# Shaping a helical minibinder against CutA

Target, the divalent cation tolerance protein CutA from Nocardia: MSTEVWSITTTTPTEEAAVAIADAAVAGRLAGAAWVSGPLQSSWWHLGESGHGSEWKVELRTTTALRDQLAACIKDLHPWDNPELTGTRIEWCLDEYRQWIEKSTGAPE

Starting binder, 71 residues: SNEEHERVVDEYIARIEALIEAGDLSAAEEAKVEGFQWIAVNVGDVALMRRLGRKSKARKREFRERKAAQQ

Co-folded model of the target and the binder:
């Protein structure tokens, strides 16, 4: 229900873009936490050929209530028009962690 | 003040749009990230960040469409 925690993931072509997304999401209280990792070697298929590149990953924690707003914010900030932007509902987490995410997102109590 | 914050954001938008029109898309992206960081530190207003992002993406899309039409 509204207490479900989601993991949201996107990747960016630069570290600076990844940090901007992570910081904006947390500062805007759309995510309770965010992590930037990279550079990551990426592999992909494009126009009949394989390709390689370097990307930075942003992983964010949010609630069901804010998931769609967070995704819209990420899309608005993202350098690409059709970025990787995926979400996974977290089936289990520590109850105290769920509570902390809830308190860290949405309107301040 | 809100007016001062919006003025600074509008200056970032203008700078980004000029860089896009000059074809320097890499510099435009750097300026956009700089603008996001400025808003995060000085204002904390996600709506302004989203406006900056939307304006930048729209101008970039328009620029690319014009270039494609000139082919």
């Amino acid at each position: 229900m509204s207490t479900e925690v989601w993991s949201i993931t996107t990747t960016t072509p630069t570290e600076e873009a990844a940090v901007a997304i992570a910081d904006a999401a947390v500062a805007g209280r759309l995510a309770g936490a965010a992590w930037v990792s990279g550079p990551l070697q990426s592999s992909w298929w494009h126009l009949g050929e394989s390709g390689h590149g370097s990307e930075w990953k942003v992983e964010l924690r949010t609630t069901t209530a804010l998931r769609d707003q967070l995704a819209a914010c990420i899309k608005d900030l993202h350098p690409w028009d059709n970025p990787e932007l995926t979400g996974t509902r977290i089936e289990w987490c520590l109850d105290e962690y769920r509570q902390w995410i809830e308190k860290s997102t949405g309107a301040p109590e | 003040s809100n007016e001062e914050h919006e003025r600074v954001v509008d200056e970032y938008i203008a700078r980004i749009e000029a860089l896009i029109e000059a074809g320097d898309l890499s510099a435009a992206e750097e300026a956009k990230v700089e603008g996001f960081q400025w808003i995060a530190v000085n204002v904390g207003d996600v709506a302004l960040m989203r406006r900056l992002g939307r304006k930048s993406k729209a101008r970039k899309r328009e620029f690319r469409e014009r270039k494609a039409a000139q082919q």

The site on CutA includes two helical stretches. One offers small side chains such as A20, A24 and A27 around the acidic D23, with L30 in a loop beyond. The other runs from A72 to L77, includes the acidic D76, and leads into a loop from H78 to D81.

All structures here are computed, and every gain or loss in binding is a prediction rather than a measurement. Each round makes substitutions in the binder and is compared with the template, the best design so far. The first template is the starting binder, which the modelling cannot place reliably on CutA.

## Binder helices 2 and 3

What does V33Q/R54F do in round 1? The variant is predicted to bind worse. Helix 2 gains a polar amide and helix 3 trades a positive charge for a ring, but neither design has a dependable pose, so contacts cannot explain the decline.

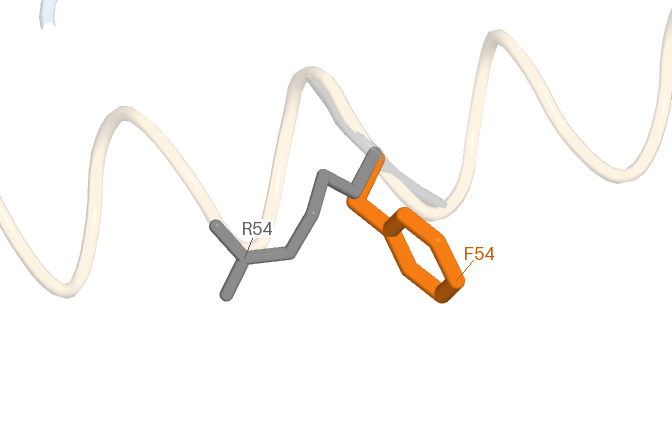
R54F, with the old binder laid onto the new pose and no target residue near enough to draw; close-ups show old side chains in gray, new ones in orange and target residues in blue. These views use one predicted model apiece and draw its polar contacts as dashes; the text counts only contacts that most of the models share.

How does V46L/R50H fare in round 2? Predicted affinity decreases. Both substitutions lie in helix 3, lengthening a hydrophobic side chain and replacing arginine with a shorter, mostly neutral ring. The binder's position remains uncertain.

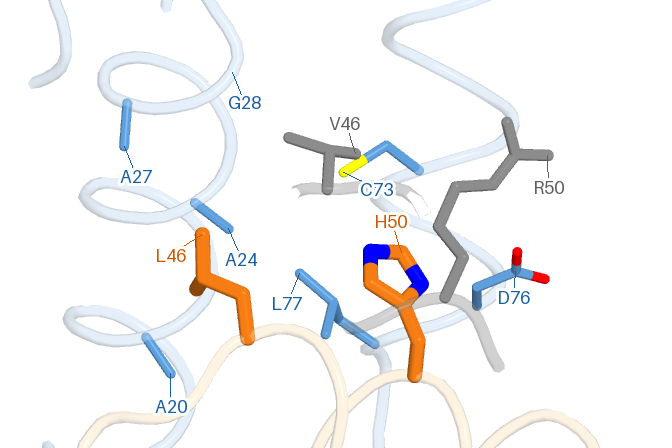
V46L/R50H, with target residues including A24, C73, D76 and L77.

What follows from E29Q/R50W in round 3? The modelled interaction gets weaker. Helix 2 loses a negative charge, and helix 3 exchanges a positive one for a bulky indole. Again there are no trustworthy contacts to compare.

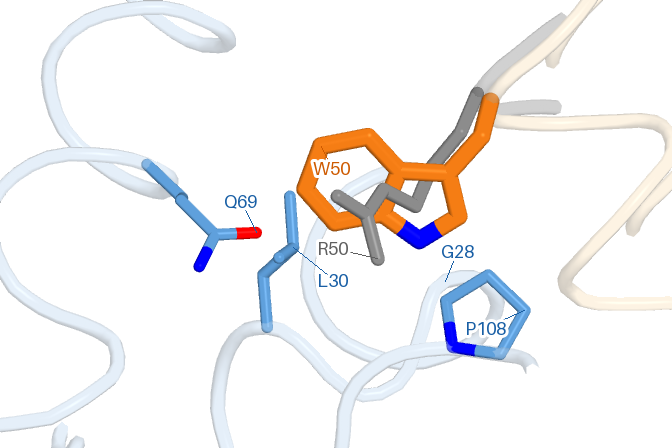
R50W, with the old binder laid onto the new pose, and target G28, L30, Q69 and P108.

Where does K32F/R54N lead in round 4? This design is also predicted to bind worse. Each helix gives up a long basic side chain, and no clear binding arrangement emerges.

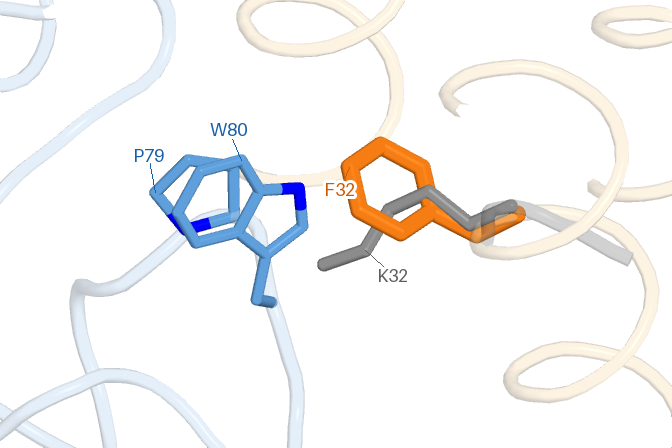
K32F, with the old binder laid onto the new pose, and target P79 and W80.

And R54E/K57R in round 5? Predicted affinity falls. Reversing the charge at binder position 54 could be unfavorable near an acidic site, but without a reliable pose that is conjecture. The starting binder remains the template.

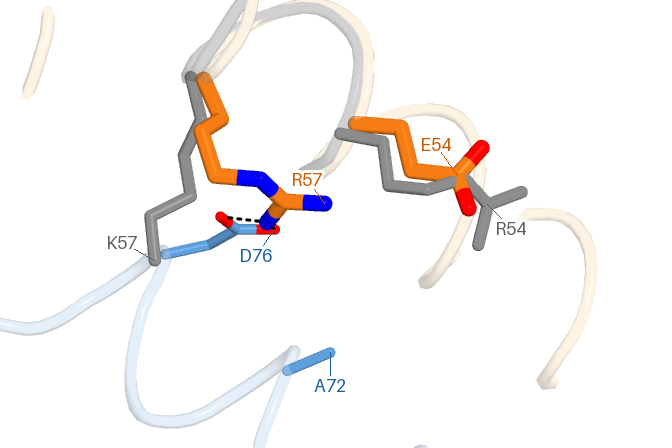
R54E/K57R, with the old binder laid onto the new pose, and target A72 and D76.

## Helix 2 and the alanine-rich surface

What does A40V/A47E bring in round 6? The modelled interaction gets stronger, and both substitutions enter the template. The binder now has a well-defined pose. V40, in helix 2, rests against target D23 and A24, while E47, in helix 3, makes no lasting contact with CutA. Valine's extra methyl groups plausibly fill space over this shallow surface, although the two substitutions are not tested separately.

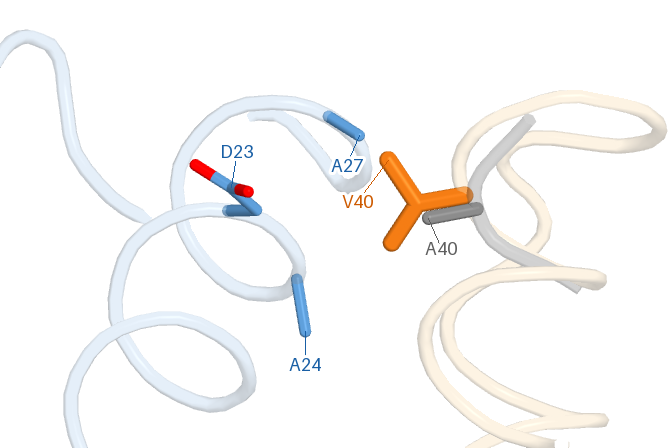
A40V, with target D23, A24 and A27.

How does F36H/R64Q compare in round 7? It is predicted to bind far worse, and the pose becomes uncertain. In the template, binder F36 lies against target A20 and L77, and R64 in helix 3 forms a salt bridge with target D81. Histidine brings polarity to a hydrophobic patch and glutamine lacks the charge for the bridge, so either could be responsible.

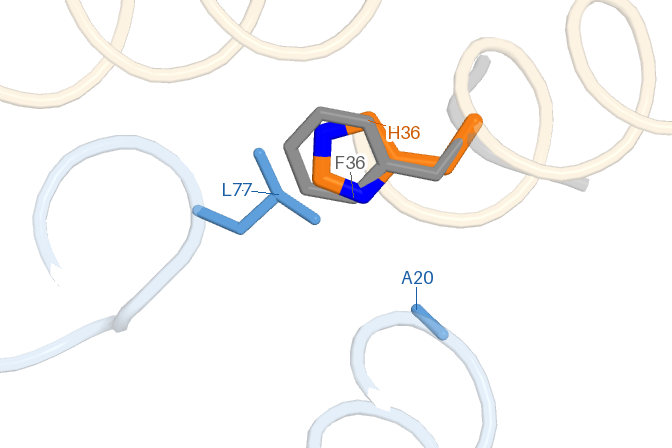
F36H, with target A20 and L77.

## Helix 3 and the surface from L30 to D81

What happens with V46I/M49Y in round 8? Predicted affinity drops sharply, with no reliable pose remaining. The template nestles V46 against target L30 and C73, and M49 against target A24. Both replacements are bulkier, so crowding is a reasonable inference.

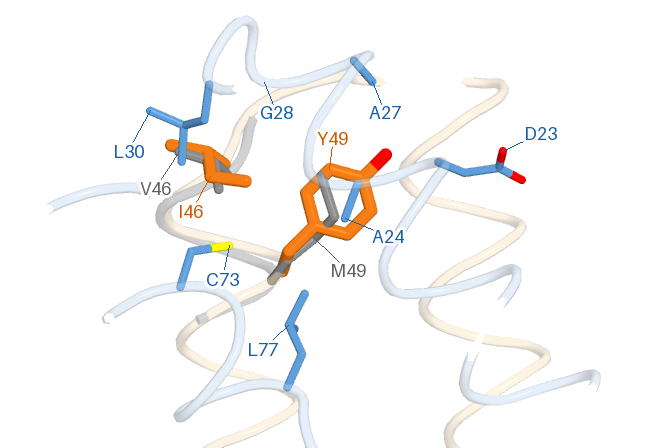
V46I/M49Y, with target residues including A24, L30 and C73.

What is the effect of R54L/K57F in round 9? The modelled interaction gets much weaker and loses its defined geometry. In the template, R54 lies against target D76 and forms a salt bridge with it, while K57 hydrogen-bonds to the backbone of target K75, H78 and W80. Lysine's ammonium group suits the carbonyl oxygens exposed where a helix ends. The hydrophobic replacements can supply neither the charge pairing nor the hydrogen bonds.

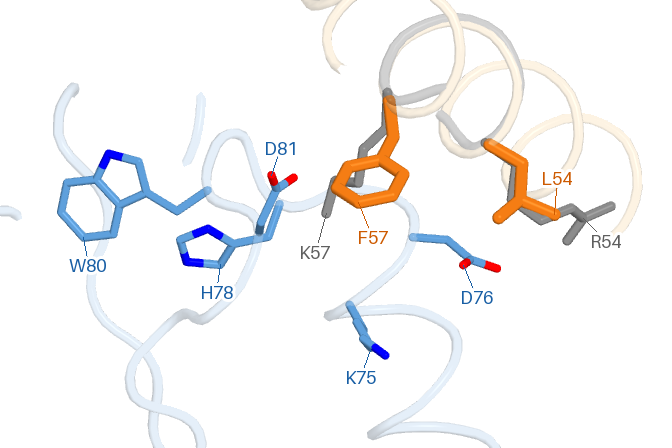
R54L/K57F laid onto the template's pose, with target K75, D76, H78, W80 and D81.

How does round 10 turn out with R50M/G53Y? The variant is predicted to bind far worse and cannot be placed with confidence. The template's R50 stretches across target A72, C73 and D76, forming a salt bridge with D76, which binder G53 only grazes. Methionine keeps a long chain but loses the charge, and tyrosine may need more room than glycine's position offers.

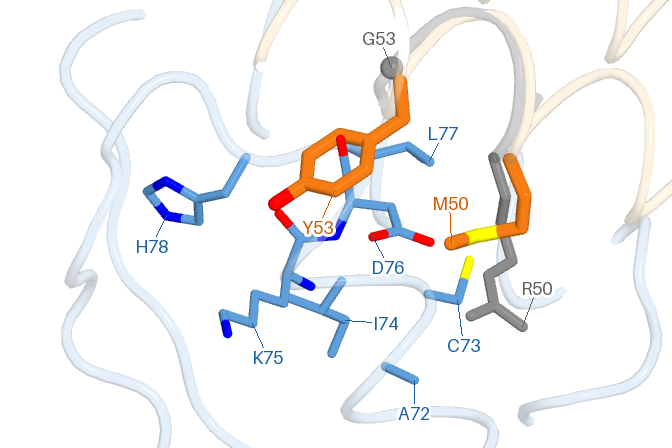
R50M/G53Y laid onto the template's pose, with target residues including A72, C73 and D76.

What comes of E29Y/K57I in round 11? There is a large decrease in predicted affinity, and the placement is again doubtful. Binder E29, in helix 2, only brushes target P79 in the template. Isoleucine cannot reproduce K57's hydrogen bonds to the target backbone, a likely cost that echoes round 9, though the tyrosine may also contribute.

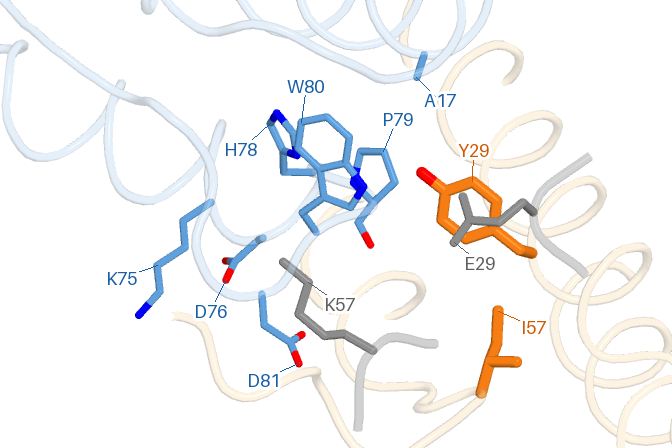
E29Y/K57I laid onto the template's pose, with target residues including K75, H78, P79 and W80.

What about V46I/R50Q in round 12? The modelled interaction weakens, less severely than in round 8, and the pose is unreliable. Isoleucine again adds bulk where valine meets target L30 and C73. Glutamine can form hydrogen bonds but cannot replace R50's salt bridge with target D76. Their separate effects are unknown.

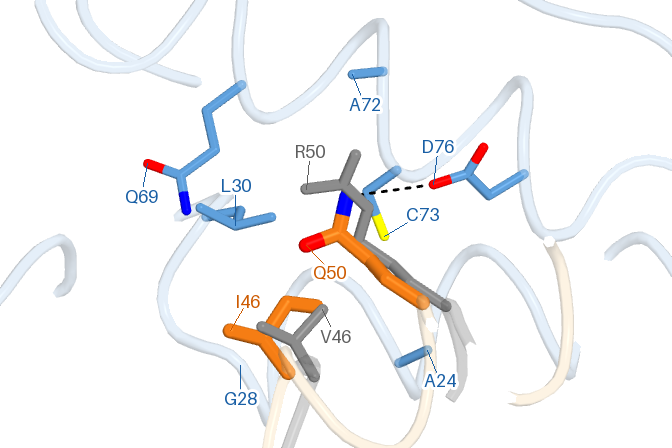
V46I/R50Q, with target residues including L30, A72, C73 and D76.

## The patch around L77 and its margins

How does E29P/F36L perform in round 13? It is predicted to bind much worse, with no settled pose. Leucine keeps position 36 hydrophobic but changes the shape that faces target A20 and L77. Proline replaces the glutamate near target P79 and may distort helix 2, so the loss cannot be assigned to leucine alone.

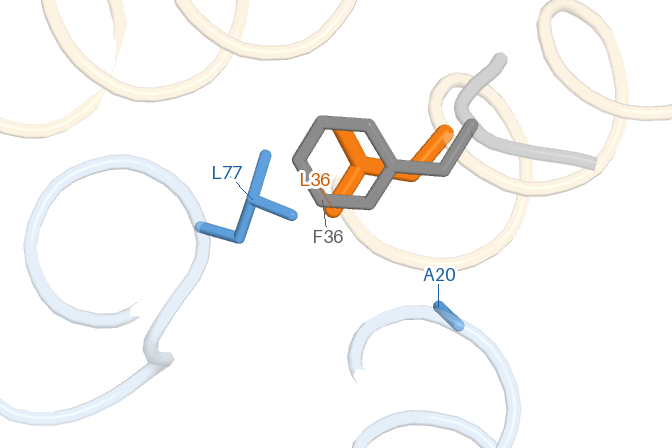
F36L, with target A20 and L77.

What does R50N/R64K do in round 14? Predicted affinity falls steeply, and the binder's placement becomes unclear. Asparagine is neutral and probably too short to span target A72, C73 and D76 as R50 does. Lysine keeps the charge that R64 presents to target D81, making position 50 the likelier cause, though this is not isolated.

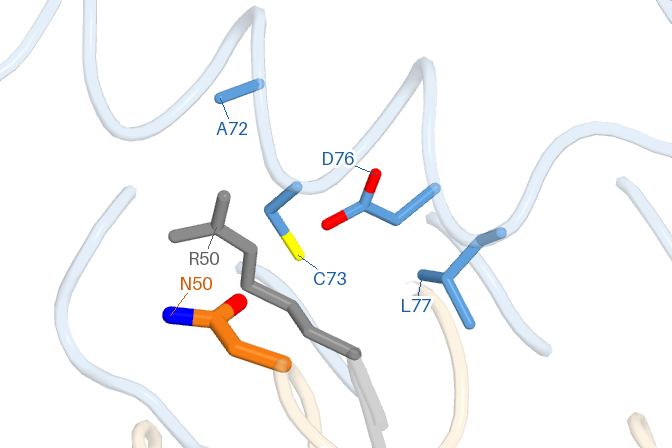
R50N, with target A72, C73, D76 and L77.

Where does G44Q/M49L leave the design in round 15? Predicted binding is about the same, and the template is retained. In the binder loop before helix 3, G44 lightly touches target A27 and G28, whereas glutamine skims only A27. Leucine meets target A24 just as methionine does, and binder V46 exchanges its contact with C73 for one with G28. These marginal shifts suggest some tolerance at both substituted positions.

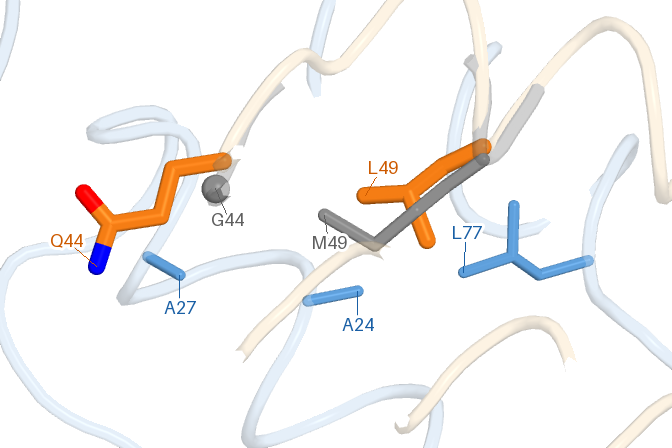
G44Q/M49L, with target A24, A27 and L77.

What results from F36I/I39L in round 16? The modelled interaction gets much stronger, and both substitutions join the template. I36 keeps the contacts with target A20 and L77, while position 39, also in helix 2, has no persistent target contact before or after. Elsewhere, binder K32 gains a hydrogen bond to the backbone of target L77, and binder Q37 gains one to target D23. The compact, β-branched isoleucine may let helix 2 seat better, but L39 could also contribute through the binder's own packing.

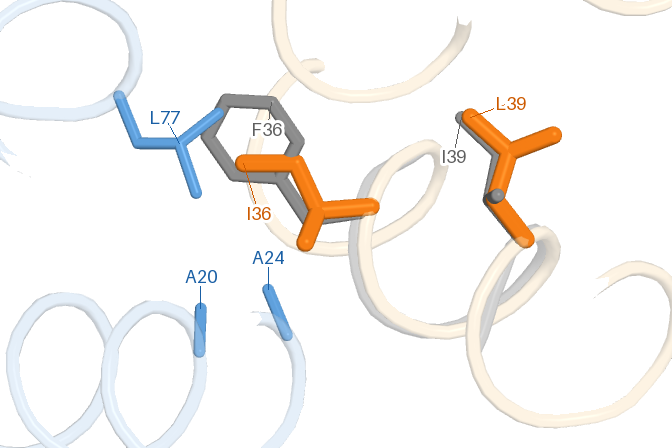
F36I/I39L, with target A20, A24 and L77.

## The whole interface

The best design overall carries F36I/I39L/A40V/A47E. It has a confidently modelled interface and is predicted to bind far better than the starting binder.

Final sequence: SNEEHERVVDEYIARIEALIEAGDLSAAEEAKVEGIQWLVVNVGDVELMRRLGRKSKARKREFRERKAAQQ

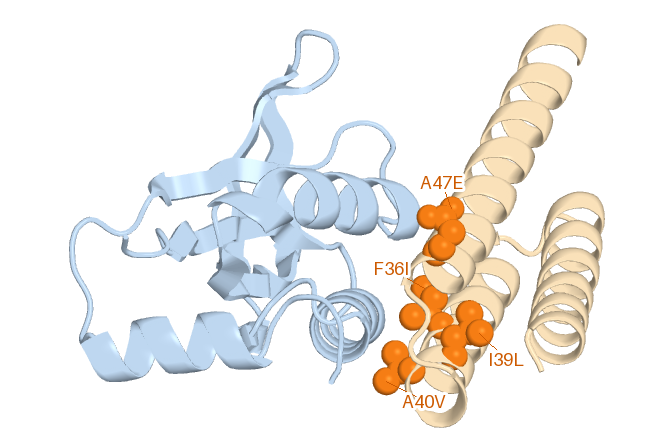
The final complex, with the target in pale blue, the binder in pale orange and side chains that differ from the start as orange spheres.

Along helix 2, the predictions favor compact hydrophobic side chains over CutA's shallow surface: V33 against target E16 and A20, I36 against A20 and L77, and V40 against D23, A24 and A27. Around them, binder K32 and Q37 supply hydrogen bonds, and E29 rests on target P79.

Along helix 3, they favor valine at position 46, against target G28, L30 and C73, and methionine or leucine at 49, over target A24. They also favor keeping the long basic side chains: R50 and R54 pair with target D76, and K57 reaches the backbone of K75, H78 and W80. R64's bridge to target D81 is not among the final design's contacts, so its importance is less clear.

Because every round combines two substitutions, advice on any single position is an inference. With that limit, the predictions favor avoiding extra bulk at binder positions 46 and 53, a large ring at 49, a polar residue at 36, proline at 29, and any loss of positive charge at 50, 54 or 57.